The target is a YopX protein domain-containing protein from Mycobacteriaceae, possibly just one domain of it, and the binder is an antibody Fv.

Target sequence: MMADSHLSMFVSNAWRERLGWDTMTSEQQETLAAYGLAMFRQGSDAARSSVRCDDIDKVKYEGRLVILEDGSRWEVDSFDVSTVDMWNADDKIAIIDGVMYNLTDADHADVSEED

Starting design: VH: EVQLVESGGGLVQPGRSLRLSCAASGFIVGERTMHWVRQAPGKGLEWVSGIKSRSDKTGYADSVKGRFTISRDNAKNSLYLQMNSLRAEDTALYYCAKNTDDKSHKGSFMDVWGQGTMVTVSS VL: DIQMTQSPSSVSASVGDRVTITCRATQGIYKGLAWYQQKPGKAPKLLIYAISKLHSGVPSRFSGSGSGTDFTLTISSLQPEDFATYYCQQSYNAPVTFGGGTKVEIK

Backbone model:
């Protein structure tokens, strides 16, 4: 009996109680664990695909617009303009959920991509 | 329906303190940039302070910096302005205003205003 | 801080006239420009934001234009309900600043 497969590492004791794990057949357990892993992988892939990393090409209008090396244009929130005005070309950035993180300066600003 | 209702205005002596409140309905106050704007009798609009959406980042007009503090309480869905060391020049109708939620533009564009609460600073 | 200068300070016009109000910033403000209407005893109402974007519910006779430091609000055919004071506002950065206002009076 292989009750503690490597997939059991992803199902906590609290969740086992809520799911009625020990009342399931081995086939049901394997199916549910495989589904959970698939959903986790799908969520992780979506999260990774939503992170954009690049370098700053230029900062324009004294911190209101950031242009990245890939040519994309990012409007900076009015409360963040003075912060971004201090940023430099070649600073390394990551964009996560509308927030541009300056990895060089350990700083951040709210942004929206322009067309 | 989005509404903003200010309260807490009144007559106060110079050097004293006053706290204004702005009760919001129809939206979550923490999810929008919020502003205080004042208007002295017979005069134009003057921005006083703002607090950024989903953040503790704040801004103040130079005339109030160090004396006024903007804050919000998400549990009460309310915005506040603590006004210390009041001066006669602070006499005005104080408006609470909500920023637009148009995500395609980053700016302080105030689409919903309250009707204001009057603050009079005189001896 | 960015100063906003409106002109004229007041204008008298007849119903049906084209009215133009200008606003000048002391530096470039990109797309950070809004226009507000305020009637006596009332809170301001947003008319136009991001230079030319008409706010929901605002009549199409209102339009905004401009770039850099020079901006214009136009009322293409003045109506009796347009008697009000109009303010420009820079939303480029904080602290936010307003113009001094333009009072539009109907003859």
């Amino acid at each position: 009996m292989m009750a503690d497969s490597h997939l059991s590492m992803f199902v906590s004791n609290a969740w086992r109680e809520r799911l009625g794990w020990d009342t399931m057949t081995s086939e049901q357990q394997e199916t549910l664990a495989a589904y959970g892993l698939a959903m986790f992988r799908q969520g992780s892939d979506a999260a990774r695909s939503s992170v954009r990393c690049d370098d700053i090409d230029k900062v324009k209008y004294e911190g209101r617009l950031v242009i990245l090396e890939d040519g994309s244009r990012w409007e900076v929130d009015s409360f963040d303009v003075s912060t971004v005005d201090m940023w430099n070309a070649d600073d390394k950035i990551a964009i996560i959920d509308g927030v541009m993180y300056n990895l060089t300066d350990a700083d951040h600003a709210d942004v929206s991509e322009e067309d | 329906e989005v509404q903003l209702v200010e309260s807490g205005g009144g007559l106060v002596q110079p050097g004293r303190s006053l706290r204004l409140s702005c009760a919001a309905s129809g939206f979550i106050v923490g999810e929008r940039t919020m502003h205080w704007v004042r208007q002295a009798p017979g005069k134009g609009l003057e921005w006083v302070s703002g607090i950024k959406s989903r953040s503790d980042k704040t801004g103040y007009a130079d005339s109030v910096k160090g004396r006024f503090t903007i804050s919000r309480d998400n549990a009460k869905n309310s915005l506040y302005l603590q006004m210390n060391s009041l001066r006669a020049e602070d006499t005005a109708l104080y408006y609470c205003a909500k920023n637009t939620d148009d995500k395609s533009h980053k700016g302080s564009f105030m689409d919903v205003w309250g009707q204001g609460t009057m603050v009079t600073v005189s001896s | 801080d960015i100063q906003m200068t409106q002109s004229p300070s007041s204008v008298s016009a007849s119903v049906g006239d084209r009215v133009t109000i200008t606003c000048r910033a002391t530096q470039g403000i990109y797309k950070g420009l809004a226009w507000y209407q305020q009637k006596p005893g009332k809170a301001p109402k947003l008319l136009i934001y991001a230079i030319s974007k008409l706010h929901s519910g605002v009549p199409s006779r209102f339009s905004g234009s401009g770039s850099g430091t020079d901006f214009t609000l136009t009322i293409s055919s003045l109506q009796p309900e347009d008697f009000a004071t109009y303010y420009c506002q820079q939303s480029y950065n904080a602290p936010v600043t307003f113009g001094g206002g333009t009072k539009v009076e109907i003859k």

The site on the target spans a helical stretch including Ser78, Phe79, Asp80 and Val81, strand residues such as Arg64, Glu75 and Asp110 to Ser112, and loop residues such as Tyr61, Glu62, Asp77 and Glu114. Numbering runs sequentially along each chain, without an antibody numbering scheme. Every structure and binding outcome here comes from computation, not experiment.

Can you tell me whether light-chain Tyr30Ile, in CDR-L1, damages the interface? Yes, predicted binding suffers. The tyrosine lies against the target's Tyr61, Arg64, Glu75 and Glu114 and hydrogen bonds to Glu114. Isoleucine has neither the broad ring nor the hydroxyl, which may explain the loss, but this variant cannot be placed reliably enough to read its contacts. Tyrosine stays.

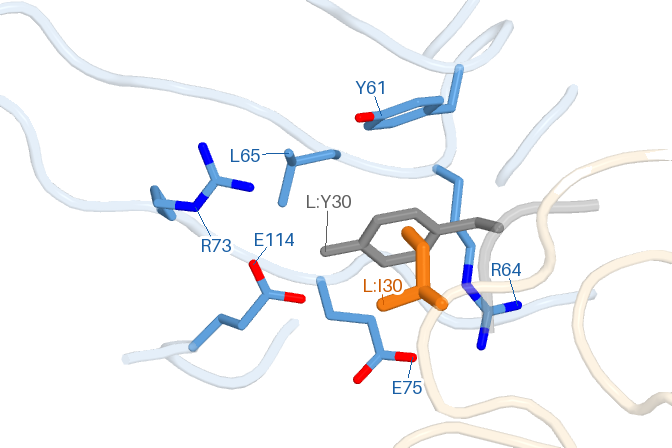
Light-chain Tyr30Ile near the target's Tyr61, Arg64, Glu75 and Glu114, with the old side chain gray, the new one orange and target residues blue. Only one of the repeated predictions is pictured each time, with dashes for its possible hydrogen bonds; only those that persist from model to model count as bonds in the text.

True or false: light-chain Tyr92Leu, in CDR-L3, favors binding? True, by prediction, and this becomes the best design so far. The tyrosine touches the target's Tyr61, Arg64 and Val81 and hydrogen bonds to the Tyr61 backbone. Leucine keeps only the contact with Arg64 and the bond from its own backbone to that residue. Elsewhere, light-chain Tyr30 reaches the target's Leu65, while heavy-chain Lys57 loses its bond to the backbone of the target's Phe79. The contacts do not readily explain the gain; perhaps a smaller side chain lets the loops settle better.

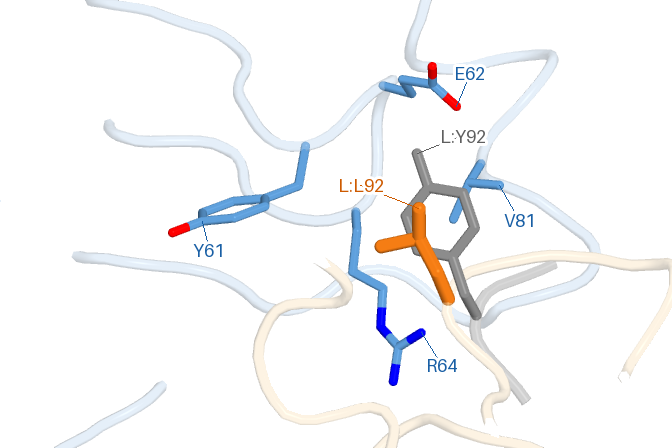
Light-chain Tyr92Leu beside the target's Tyr61, Glu62, Arg64 and Val81.

How would you rate heavy-chain Ser104Arg, in CDR-H3? Most likely neutral for predicted binding, so serine remains. Both residues hydrogen bond to the target's Ser112 through their own backbone, which presumably leaves the side chain little to do.

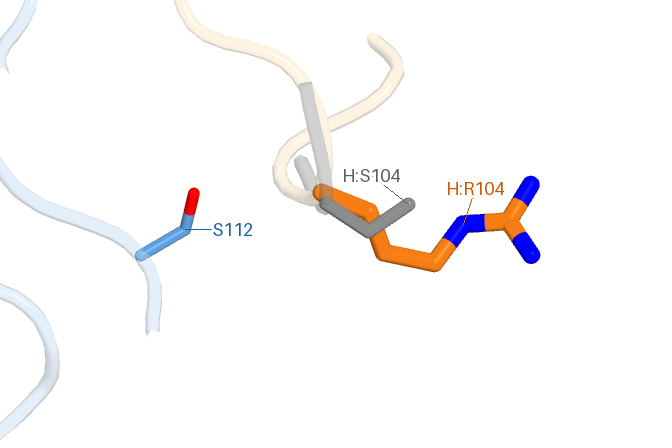
Heavy-chain Ser104Arg beside the target's Ser112.

Should light-chain Ala94Pro, in CDR-L3, be avoided? No, it boosts predicted binding and is carried forward. Alanine only grazes the target's Ser78, whereas proline rests against the target's Phe79. Heavy-chain Lys106 also gains a backbone-to-backbone hydrogen bond with Ser78. Proline's ring is a good partner for an aromatic face, and its rigidity may steady the loop.

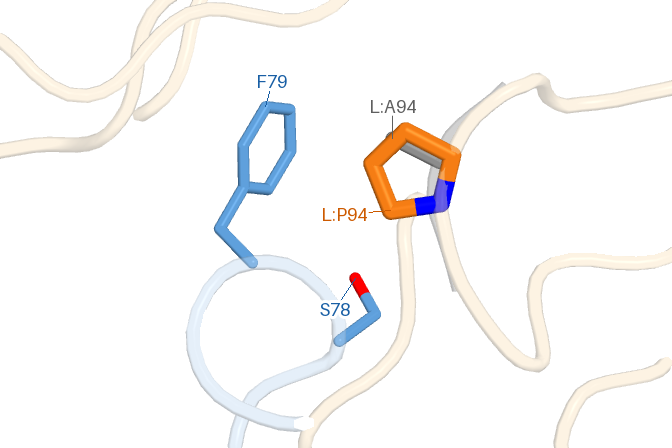
Light-chain Ala94Pro beside the target's Ser78 and Phe79.

Do heavy-chain Ser104Asn and Lys106Ser, together in CDR-H3, damage the interface? Yes, binding is expected to suffer, and neither is kept. Asn104 loses the backbone bond to the target's Ser112. Lys106 stretches across the target's Glu75, Val76, Asp77, Val111 and Ser112, with backbone bonds to Arg64, Glu75 and Ser78. The short serine manages hydrogen bonds to Glu75, Ser78 and Ser112 but covers only Glu75. Losing a long, positive side chain on an acidic surface is a plausible cause, though the paired mutations cannot be separated.

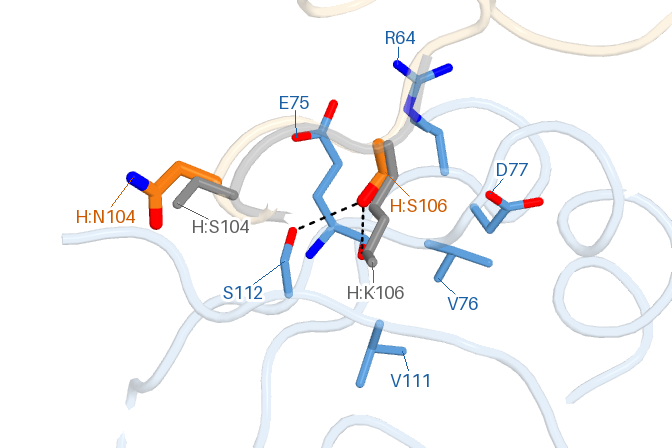
Heavy-chain Ser104Asn and Lys106Ser with the target's Arg64, Glu75, Val76, Asp77, Val111 and Ser112.

True or false: against the best design so far, heavy-chain Lys57Ile, in CDR-H2, favors binding? False; predicted binding is about the same, and lysine stays. A salt bridge with the target's Asp80 gives way to hydrophobic contact with its Phe79, apparently an even exchange.

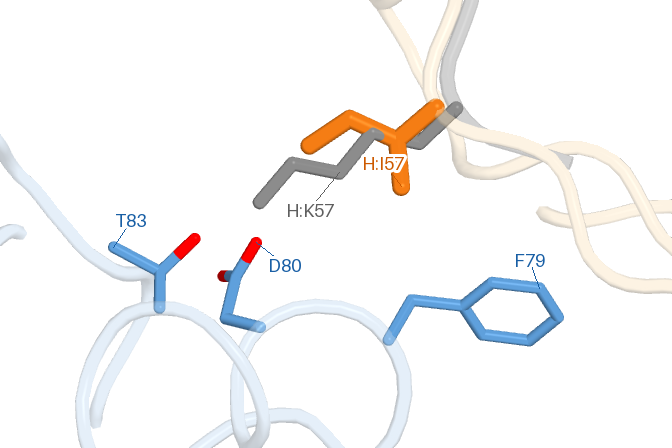
Heavy-chain Lys57Ile near the target's Phe79, Asp80 and Thr83.

What rating does heavy-chain Ser104Asp deserve? Neutral in the model, and it is not adopted. The backbone bond to the target's Ser112 persists. With both charges tolerated, this position seems to work mainly through its backbone.

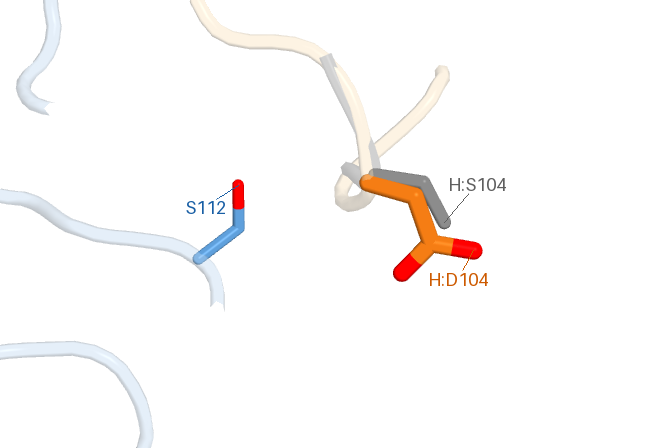
Heavy-chain Ser104Asp beside the target's Ser112.

Should we avoid heavy-chain Gly50Ile, in CDR-H2? Yes, predicted binding drops sharply, so glycine stays. Glycine scarcely meets the target's Phe79, and isoleucine presses against it. But heavy-chain Thr33 and His35 both lose Phe79, and heavy-chain Lys52 loses its contact with the target's Asp77. A new hydrogen bond from light-chain Asn93 to the target's Glu62 does not compensate. The likely lesson is that glycine leaves room for the aromatic ring, and added bulk pushes it away from its other partners.

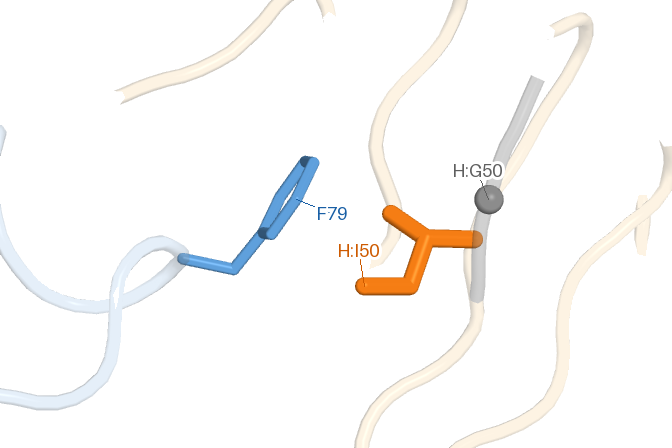
Heavy-chain Gly50Ile beside the target's Phe79.

Would you say heavy-chain Lys106Arg with light-chain Pro95Val, in CDR-L3, damages the interface? No, predicted binding benefits, and the pair joins the best design so far. Arginine keeps the backbone bonds to the target's Arg64 and Glu75 and still covers Glu75 to Asp77 and Val111. It trades contact with the target's Ser112 and the bond to Ser78 for contact with Asp110 and a hydrogen bond to the Val111 backbone.

Light-chain position 95 has no lasting contact either way. Light-chain Pro94 gains the target's Ser78, while heavy-chain His35, heavy-chain Ser108 and light-chain Asn93 lose their holds on Phe79, Ser78 and Val81, respectively. Arginine's broad, positive tip plausibly suits this acidic patch, but the valine could be reshaping its loop, so neither earns the credit alone.

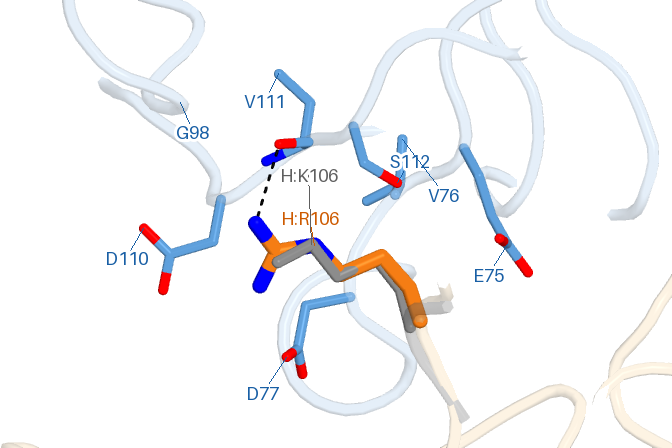
Heavy-chain Lys106Arg with the target's Glu75, Val76, Asp77, Asp110, Val111 and Ser112.

True or false: light-chain Ser91Glu with Asn93Phe, both in CDR-L3, favors binding? False; the pair is predicted to weaken it and is dropped. Glu91 hydrogen bonds to the target's Ser78 but gives up serine's backbone bond to the target's Arg64. Phe93 leans on the target's Val81, which asparagine only brushes. The lost bond, or another negative charge facing an acidic site, may outweigh these gains, although either mutation could be responsible.

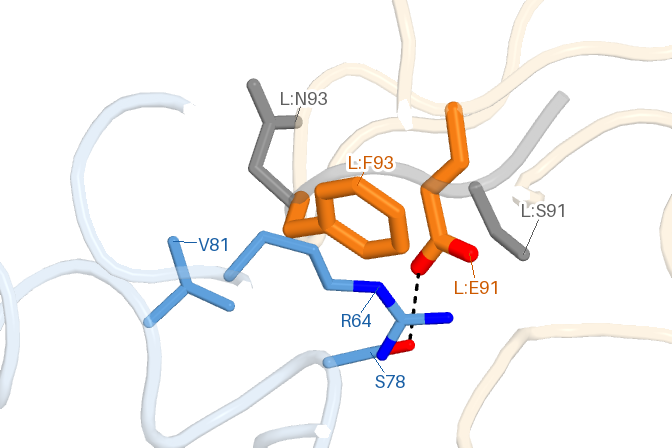
Light-chain Ser91Glu and Asn93Phe near the target's Arg64, Ser78 and Val81.

How do you rate heavy-chain Gly107Val, in CDR-H3? Very harmful, by prediction, so glycine is retained. It makes only glancing contact with the target's Arg64 and Ser78, whereas valine sits against Arg64 and the loop's bonds rearrange. Heavy-chain Arg106 loses its backbone bond to Arg64 and gains bonds to Ser78 and the target's Ser112, and the backbone bond to Ser112 shifts from heavy-chain Ser104 to Lys103. A branched side chain probably crowds the loop or prevents a bend that glycine allows.

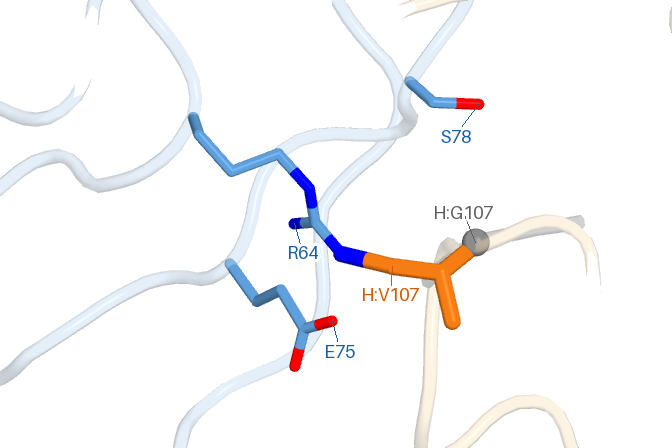
Heavy-chain Gly107Val near the target's Arg64, Glu75 and Ser78.

Should heavy-chain Ile51Met with Lys57Ile, both in CDR-H2, be avoided? Not necessarily; the pair is computed to be neutral, though it is not kept. Either residue at 51 just skims the target's Phe79. Lys57 by now touches Phe79 as well as forming its salt bridge with the target's Asp80, and isoleucine retains only the Phe79 contact.

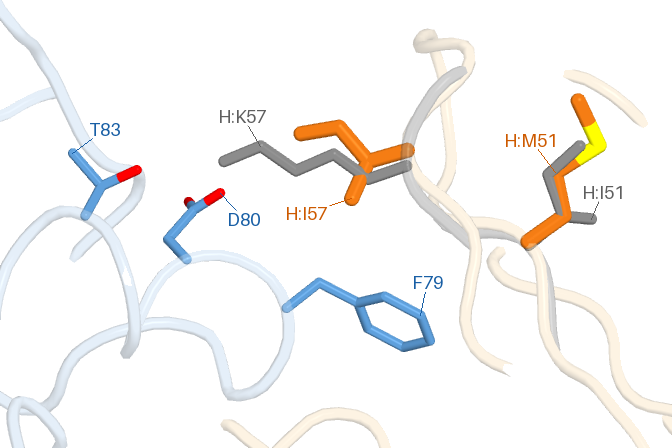
Heavy-chain Ile51Met and Lys57Ile near the target's Phe79, Asp80 and Thr83.

Can you tell whether heavy-chain Lys57Ile with Thr100Ile, in CDR-H3, damages the interface? No, predicted binding holds about level, and the best design so far stands. Ile57 again keeps the target's Phe79 without the salt bridge. Neither residue at 100 makes sustained contact, which may be why the change in polarity goes unnoticed.

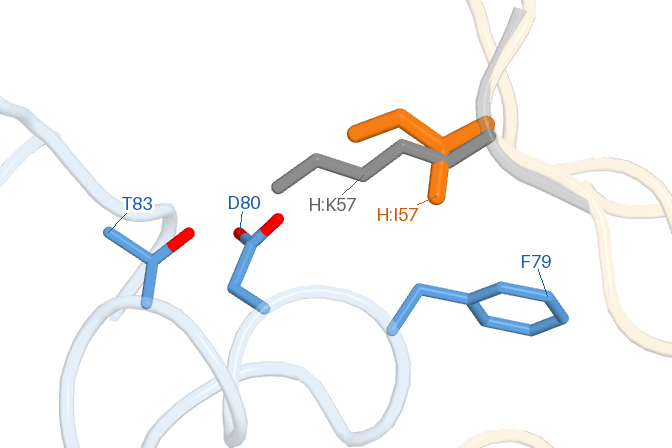
Heavy-chain Lys57Ile near the target's Phe79, Asp80 and Thr83.

True or false: heavy-chain Arg54Gly with Lys57Ile, both in CDR-H2, favors binding? False; predicted binding is essentially unaffected, and neither is adopted. Position 54 has no persistent target contact before or after. Ile57 stays against the target's Phe79, and heavy-chain His35 regains that ring. Once more, the salt bridge to the target's Asp80 looks dispensable.

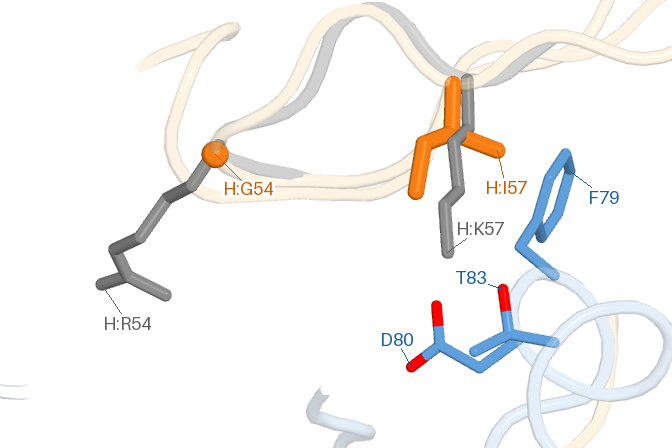
Heavy-chain Arg54Gly and Lys57Ile, with the target's Phe79, Asp80 and Thr83.

The best design overall carries heavy-chain Lys106Arg and light-chain Tyr92Leu, Ala94Pro and Pro95Val. It is predicted to bind far better than the start, with a confidently modelled interface.

Final design: VH: EVQLVESGGGLVQPGRSLRLSCAASGFIVGERTMHWVRQAPGKGLEWVSGIKSRSDKTGYADSVKGRFTISRDNAKNSLYLQMNSLRAEDTALYYCAKNTDDKSHRGSFMDVWGQGTMVTVSS VL: DIQMTQSPSSVSASVGDRVTITCRATQGIYKGLAWYQQKPGKAPKLLIYAISKLHSGVPSRFSGSGSGTDFTLTISSLQPEDFATYYCQQSLNPVVTFGGGTKVEIK

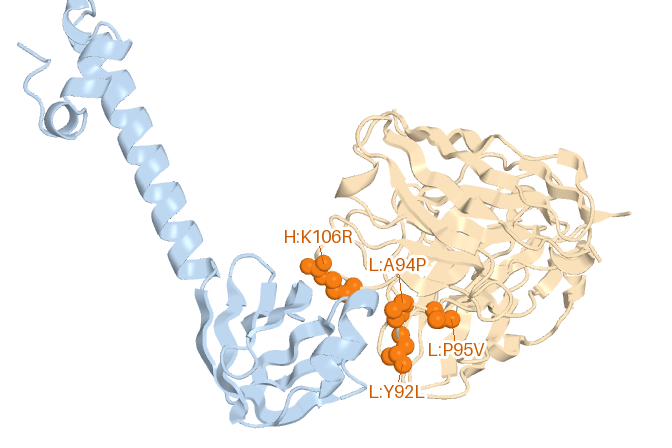
The whole final complex, with the target pale blue, the binder pale orange and side chains that differ from the start as orange spheres.

What, then, does this target want? The predictions favor surrounding its Phe79 with heavy-chain Thr33 and Lys52, lysine or isoleucine at heavy-chain 57, and proline at light-chain 94. Its acidic surface is best met by long, positive side chains: arginine at heavy-chain 106, with heavy-chain Lys52 bridging to Asp80 and Asp110 and light-chain Lys31 to Glu114. Around the target's Arg64, they favor tyrosine at light-chain 30, leucine at light-chain 92, and backbone bonds from light-chain 91 and 92 and heavy-chain 106. Heavy-chain 104 accepts either charge.

The predictions argue against isoleucine at light-chain 30, the heavy-chain Asn104 and Ser106 pair, and the light-chain Glu91 and Phe93 pair. Above all, they favor keeping glycine at heavy-chain 50 and 107, where a branched side chain makes a new contact but appears to disturb those around it.